Designing a minibinder for the ribonuclease VapC

The starting design is a helical minibinder of 64 residues, modelled against VapC, an archaeal ribonuclease. Every structure and every effect on binding described here is computed, not measured.

Target sequence: MRVFLDSNVLLKYLAGMEEARSVVERVERGEWTGYINDVVVSEVVYGYLRLALAAPRHRIRSLVASRREEVGRLLMHDVYPLLSRLQLLPTCVGPEPVIRLAMKYGLLPNDAIIAATCRRHGIGVIATFDDDFRRVPWLKVVP

Starting binder sequence: SKEDKKLIKEVKKNGIEKKKDGVDKEELYLMVRANLMYKAREKGGKPSPKVEKEVYSFARKLVS

The binder rests mainly on its second helix, where Tyr29, Leu30, Met31, Arg33, Ala34, Asn35 and Tyr38 meet two stretches of the target, around Ala15 to Met17 and Leu51 to Ala54. Salt bridges flank this patch, and Lys18 reaches over from the binder's first helix. Each mutant makes one change to the current lead, which at first is the starting design.

Could Leu30Tyr strengthen predicted binding? The binder's Leu30, in the second helix, sits against the target's Met17 and Leu51.

Prediction: No, it likely reduces binding, and the mutant has no reliable placement on the target. A rigid ring with a polar tip may not fit the hydrophobic space that leucine fills. The starting design stays the lead.

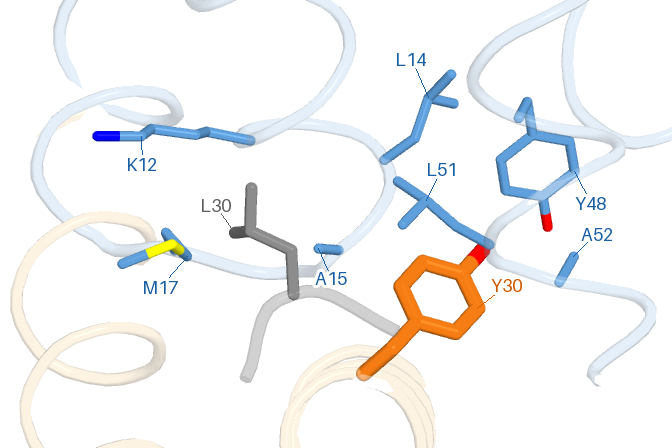
Leu30Tyr, laid onto the earlier design's pose near the target's Met17 and Leu51, with the old side chain gray, the new one orange and target residues blue. Only one of the repeated predictions is pictured each time, with dashes for its possible hydrogen bonds; the text follows the consensus of the predictions, so the two can differ.

Might the Asn14Ile mutant be expected to bind more poorly? Asn14, in the binder's first helix, only grazes the target's Ala54.

Prediction: No, it should bind better. Isoleucine also just grazes Ala54, but the binder's Lys18 now lies against that residue and hydrogen-bonds to its backbone, while the binder's Glu26 loses a salt bridge to the target's Lys12. The benefit may be indirect, with a moderately sized hydrophobic residue helping to seat the first helix. This mutant becomes the current lead.

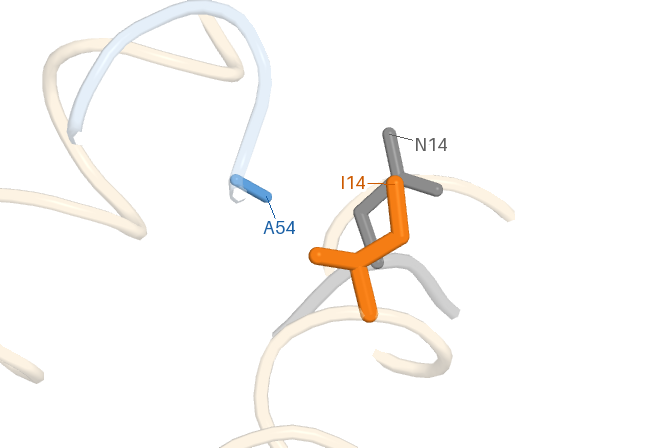
Asn14Ile beside the target's Ala54.

Is predicted binding lost with Tyr56Leu? Tyr56, in the binder's third helix, brushes the target's Ala15 and Gly16.

Prediction: No, it is roughly preserved. Leucine makes no lasting contact with the target, which suggests that the ring's light touch adds little. The change is not kept.

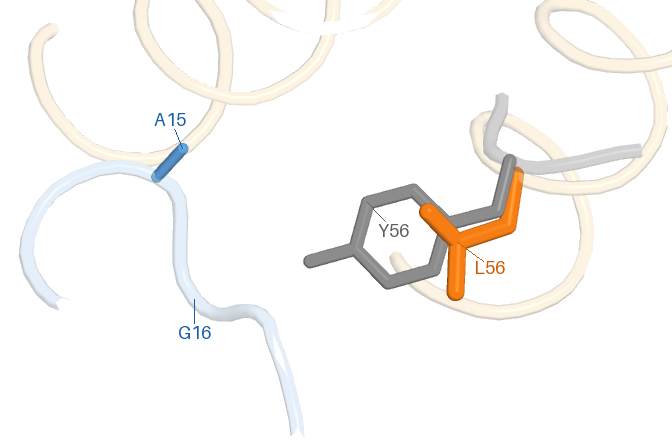
Tyr56Leu with the target's Ala15 and Gly16.

Could Lys18Val boost modelled binding? The binder's Lys18 rests on the target's Ala54 and hydrogen-bonds to its backbone, though it also lies near the like charge of the target's Arg59.

Prediction: No, it likely reduces binding sharply, and no dependable binding arrangement emerges. Valine is short and has no side-chain hydrogen-bond donor. Reaching the target's backbone appears to matter more than removing the charge repulsion. The lead keeps lysine.

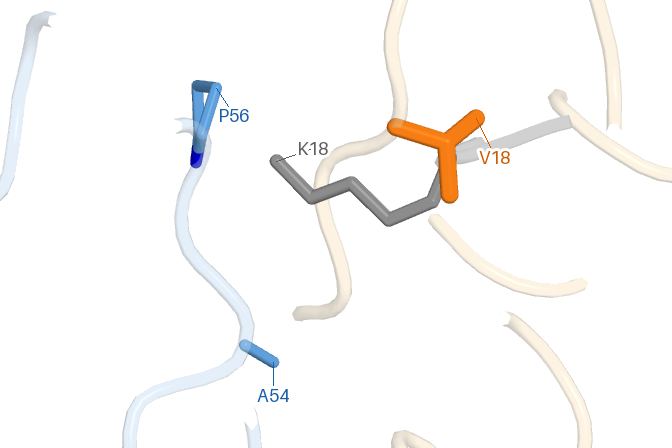
Lys18Val near the target's Ala54 and Pro56.

Might Met37Leu be expected to weaken binding? Met37, in the binder's second helix, makes only glancing contact with the target's Leu14 and Gly16.

Prediction: No, it should bind much better. Leu37 settles against the target's Ala15, and the binder's Leu30 gains contact with the same alanine. Leucine is branched and less flexible than methionine, and it probably fits more snugly around that small methyl group. The current lead now carries Asn14Ile and Met37Leu.

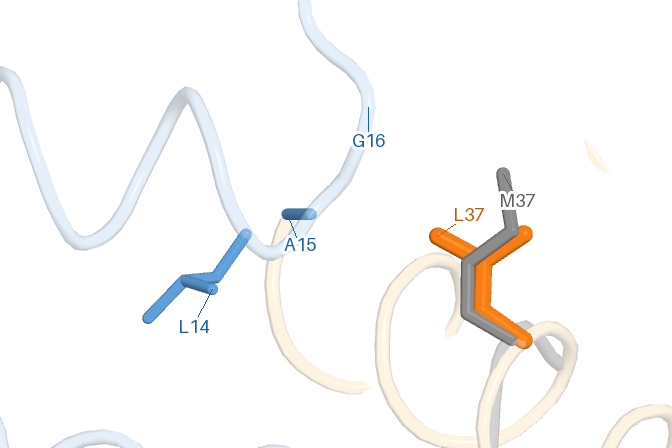
Met37Leu with the target's Leu14, Ala15 and Gly16.

Does Asp21Glu cost any predicted binding? Asp21, in the binder's first helix, has no consistent contact with the target.

Prediction: No, binding stays about level. Glutamate keeps the charge and, though longer, finds no regular partner on the target either. The lead is unchanged.

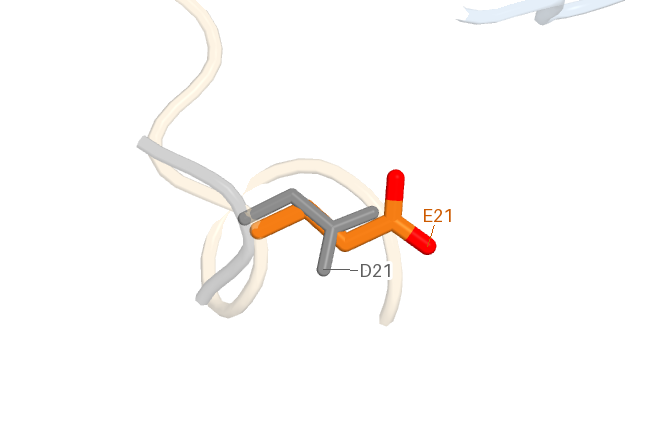
Asp21Glu, with no target residue close enough to be drawn.

Could Ile14Tyr tighten the predicted interaction? The binder's Ile14 lightly touches the target's Ala54.

Prediction: No, it likely weakens binding greatly, and the mutant's position on the target becomes uncertain. A site that accepts asparagine and favors isoleucine may lack room for an aromatic ring. Isoleucine stays.

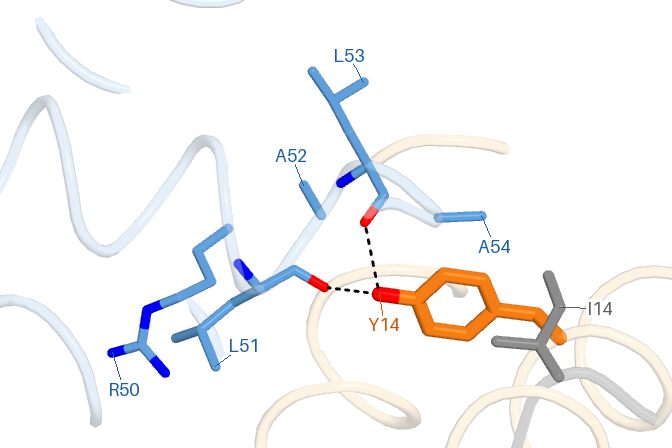
Ile14Tyr beside the target's stretch from Arg50 to Ala54.

Might the Glu27Asn mutant be expected to bind more poorly? Glu27, in the binder's second helix, forms a salt bridge with the target's Arg50.

Prediction: Yes, much poorer binding is expected. Asn27 merely skims the target's Leu51. Shorter and uncharged, it cannot make the salt bridge, which is the likely cause. The change is set aside.

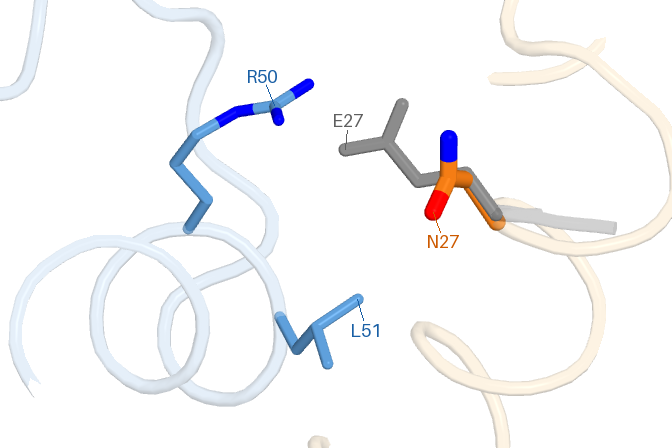
Glu27Asn with the target's Arg50 and Leu51.

Is modelled binding lost with Ala34Gly? The binder's Ala34, in the middle of the interface helix, nestles against the target's Ala15 and Leu51.

Prediction: Yes, binding declines steeply. Glycine has only faint contact with the target's Leu51 and Ala52. Removing the methyl group probably leaves a gap, and glycine also tends to loosen helices. The lead keeps alanine.

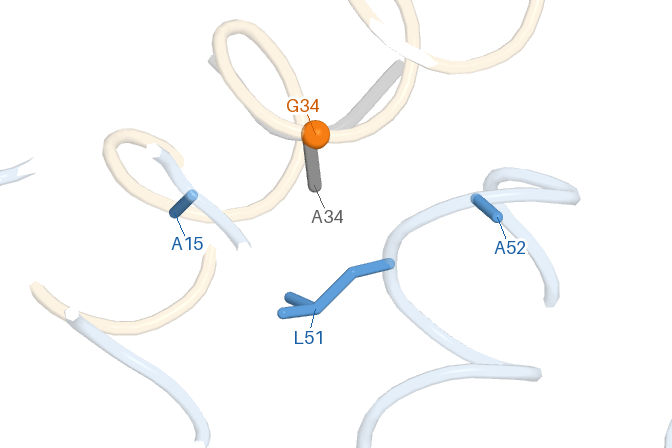
Ala34Gly among the target's Ala15, Leu51 and Ala52.

Could Glu27Ala improve predicted binding? In the current lead, Glu27 still pairs with the target's Arg50.

Prediction: No, it likely reduces binding a great deal. Alanine, like asparagine, is left just brushing the target's Leu51. Since a polar residue and a helix-friendly nonpolar one both fall well short, glutamate's charge and reach seem to be what count. Glutamate stays.

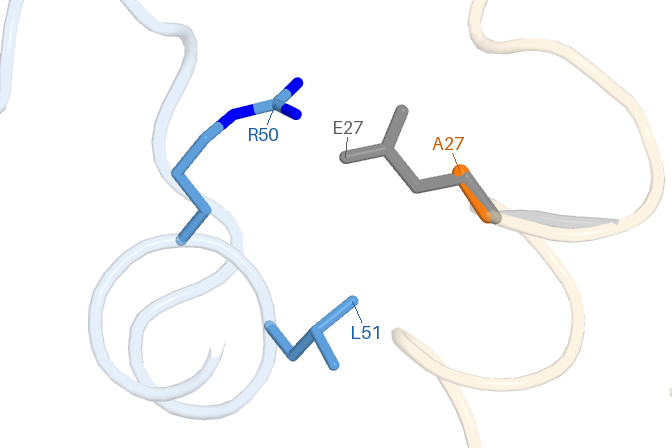
Glu27Ala with the target's Arg50 and Leu51.

Might Tyr38Arg be expected to loosen binding? Tyr38, in the binder's second helix, lies against the target's Ala52, Leu53 and Leu74 and hydrogen-bonds to its Glu70.

Prediction: Yes, poorer binding is expected. Of those partners, arginine keeps only Leu74. The binder's Asn35 moves its hydrogen bond from the backbone of the target's Ala52 to that of Leu51, and the binder's Ala34 and Arg41 lose packing against the target's Leu51 and Asp78, respectively. A charged group may suit this largely hydrophobic patch poorly, despite the acids nearby. The change is not adopted.

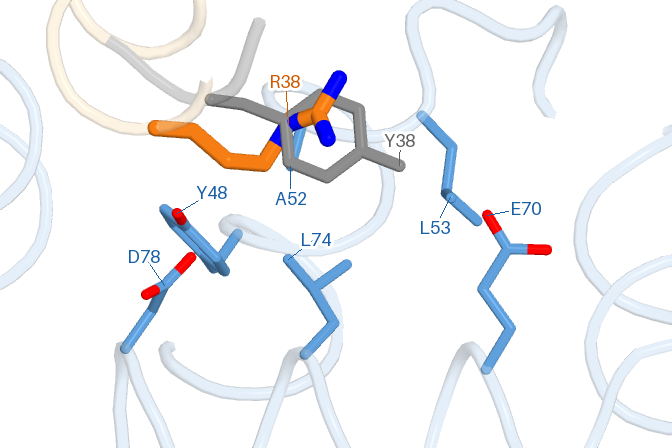
Tyr38Arg with the target's Ala52, Leu53, Glu70 and Leu74.

Is predicted binding lost with Arg33Tyr? Arg33, in the binder's second helix, hydrogen-bonds to the backbone of the target's Ala15 and Gly16 while lying along Ala15 and Met17.

Prediction: Yes, binding falls markedly. Tyrosine keeps the packing but makes neither hydrogen bond. That points to arginine's hold on the backbone as its main contribution. The lead retains arginine.

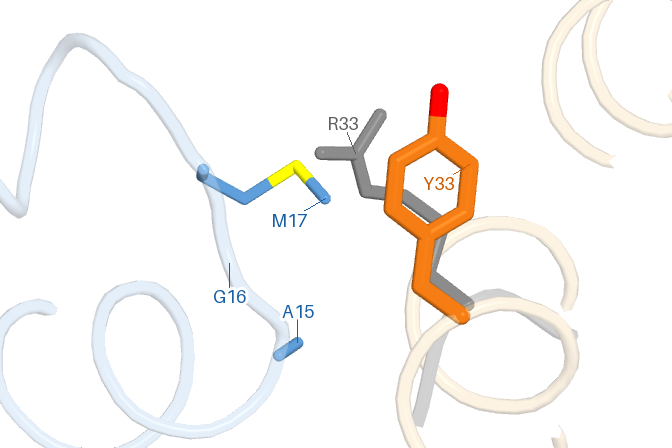
Arg33Tyr with the target's Ala15, Gly16 and Met17.

Could Ala34Pro boost computed binding? The methyl group of the binder's Ala34 sits against the target's Ala15 and Leu51.

Prediction: No, it likely reduces binding severely. Proline contacts the target's Tyr48, Leu51 and Ala52, and new hydrogen bonds appear elsewhere. However, the binder's Arg33 trades its bonds to the target's Ala15 and Gly16 for one to the backbone of Leu14, and comes away from Met17. Proline probably distorts the helix, and the fresh contacts do not compensate. Alanine stays.

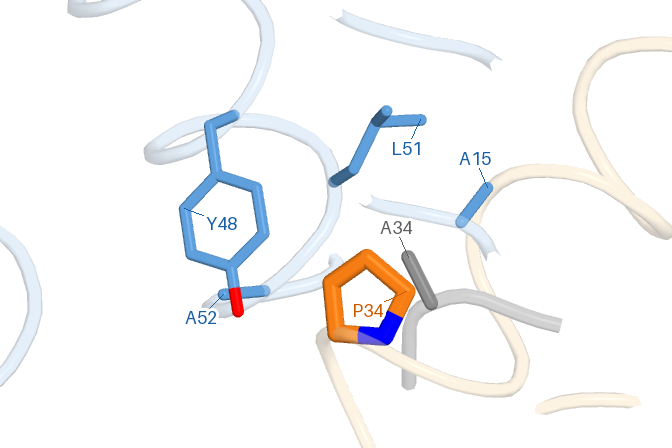
Ala34Pro among the target's Ala15, Tyr48, Leu51 and Ala52.

Might the Tyr29Asp mutant be expected to bind more poorly? Tyr29, in the binder's second helix, leans on the target's Met17.

Prediction: Yes, far poorer binding is expected. Aspartate hardly reaches Met17, and the binder's Arg33 loses its hydrogen bonds to the target's Ala15 and Gly16. Besides giving up hydrophobic contact, the new negative charge may draw Arg33, one helical turn away, out of position. The change is dropped.

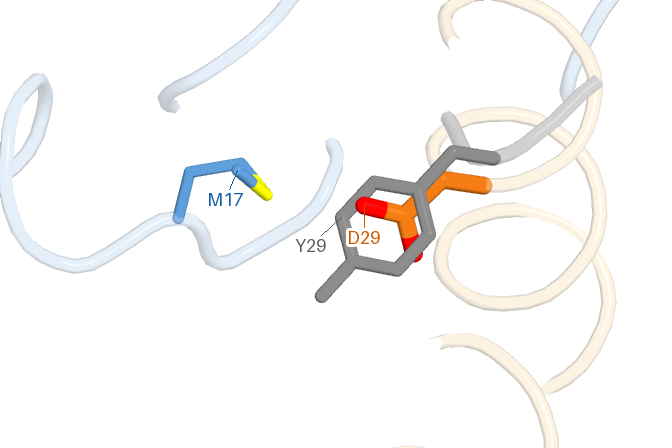
Tyr29Asp beside the target's Met17.

Is modelled binding lost with Lys18Arg? The binder's Lys18 lies against the target's Ala54 and donates a hydrogen bond to its backbone.

Prediction: No, it is gained. Arginine keeps the hydrogen bond and now rests on the target's Pro56. The binder's Ile14 and Asn35 close onto Ala54, and its Glu27 adds a salt bridge to the target's Arg57. Arginine's long reach and flat end probably suit this loop, offering the hydrogen bond that valine cannot. Lys18Arg joins Asn14Ile and Met37Leu in the current lead.

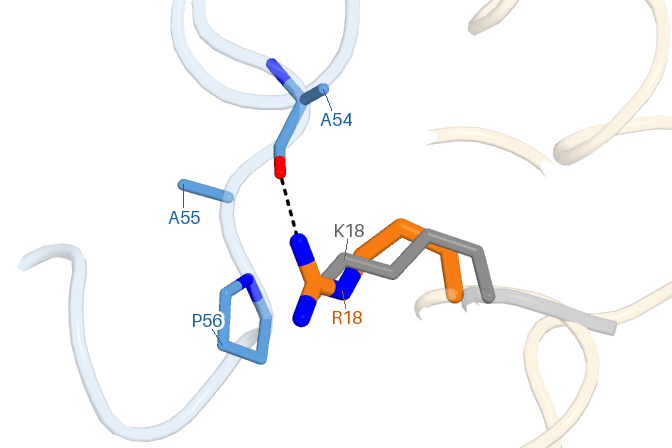
Lys18Arg against the target's Ala54, Ala55 and Pro56.

Could Tyr38Leu raise predicted affinity? The binder's Tyr38 still contacts the target's Ala52, Leu53 and Leu74 and hydrogen-bonds to Glu70.

Prediction: No, binding likely stays level. Leucine keeps only the Ala52 contact, while neighbors adjust: the binder's Arg41 gains a hydrogen bond to the target's His77, for example, and its Ile14 and Asn35 ease off Ala54. The bond to Glu70 thus seems dispensable, and hydrophobic cover for Ala52, which arginine here does not give, may matter more. The lead keeps tyrosine.

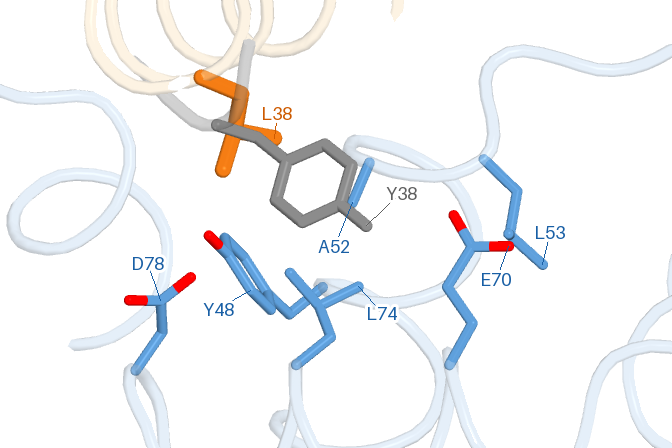
Tyr38Leu with the target's Ala52, Leu53, Glu70 and Leu74.

Might Tyr29Ser be expected to weaken binding? The ring of the binder's Tyr29 rests against the target's Met17.

Prediction: Yes, poorer binding is expected. Serine makes no lasting target contact, and a new contact between the binder's Arg18 and the target's Ala55 does not make up for it. With aspartate also unfavorable, this position appears to need a side chain large enough to cover Met17. The lead is unchanged.

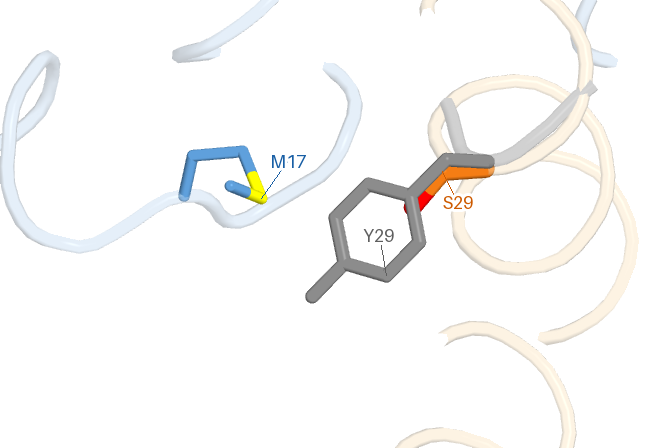
Tyr29Ser beside the target's Met17.

The best design overall carries Asn14Ile, Lys18Arg and Met37Leu. It is predicted to bind far better than the starting design, with a confidently modelled interface.

Final binder sequence: SKEDKKLIKEVKKIGIERKKDGVDKEELYLMVRANLLYKAREKGGKPSPKVEKEVYSFARKLVS

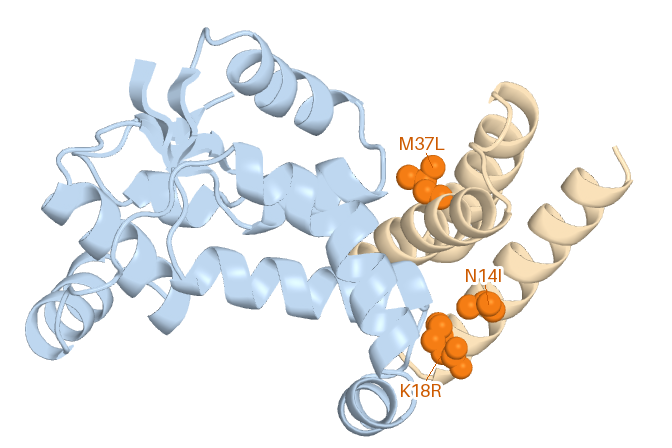
The whole final complex, with the target pale blue, the binder pale orange and the side chains that differ from the start as orange spheres.

For this target, the predictions favor a helix that fits closely over Ala15, Met17, Leu51 and Ala52. On the binder, that means a large ring at position 29, leucines at 30 and 37, alanine at 34, and a hydrophobic residue at 38, either tyrosine or leucine. The binder's Met31 and Asn35 also contact the target, and its Arg41 pairs with the target's Asp78, but these are untested.

Around that core, the predictions favor long charged side chains: binder Arg33 for the backbone of the target's Ala15 and Gly16, binder Arg18 for the backbone of Ala54, and binder Glu27 for Arg50 and Arg57. Isoleucine suits binder position 14, while the changes tried at 21 and 56 matter little. They argue against tyrosine at binder positions 14, 30 or 33, glycine or proline at 34, small polar residues at 29, arginine at 38, and short, uncharged replacements at 18 or 27.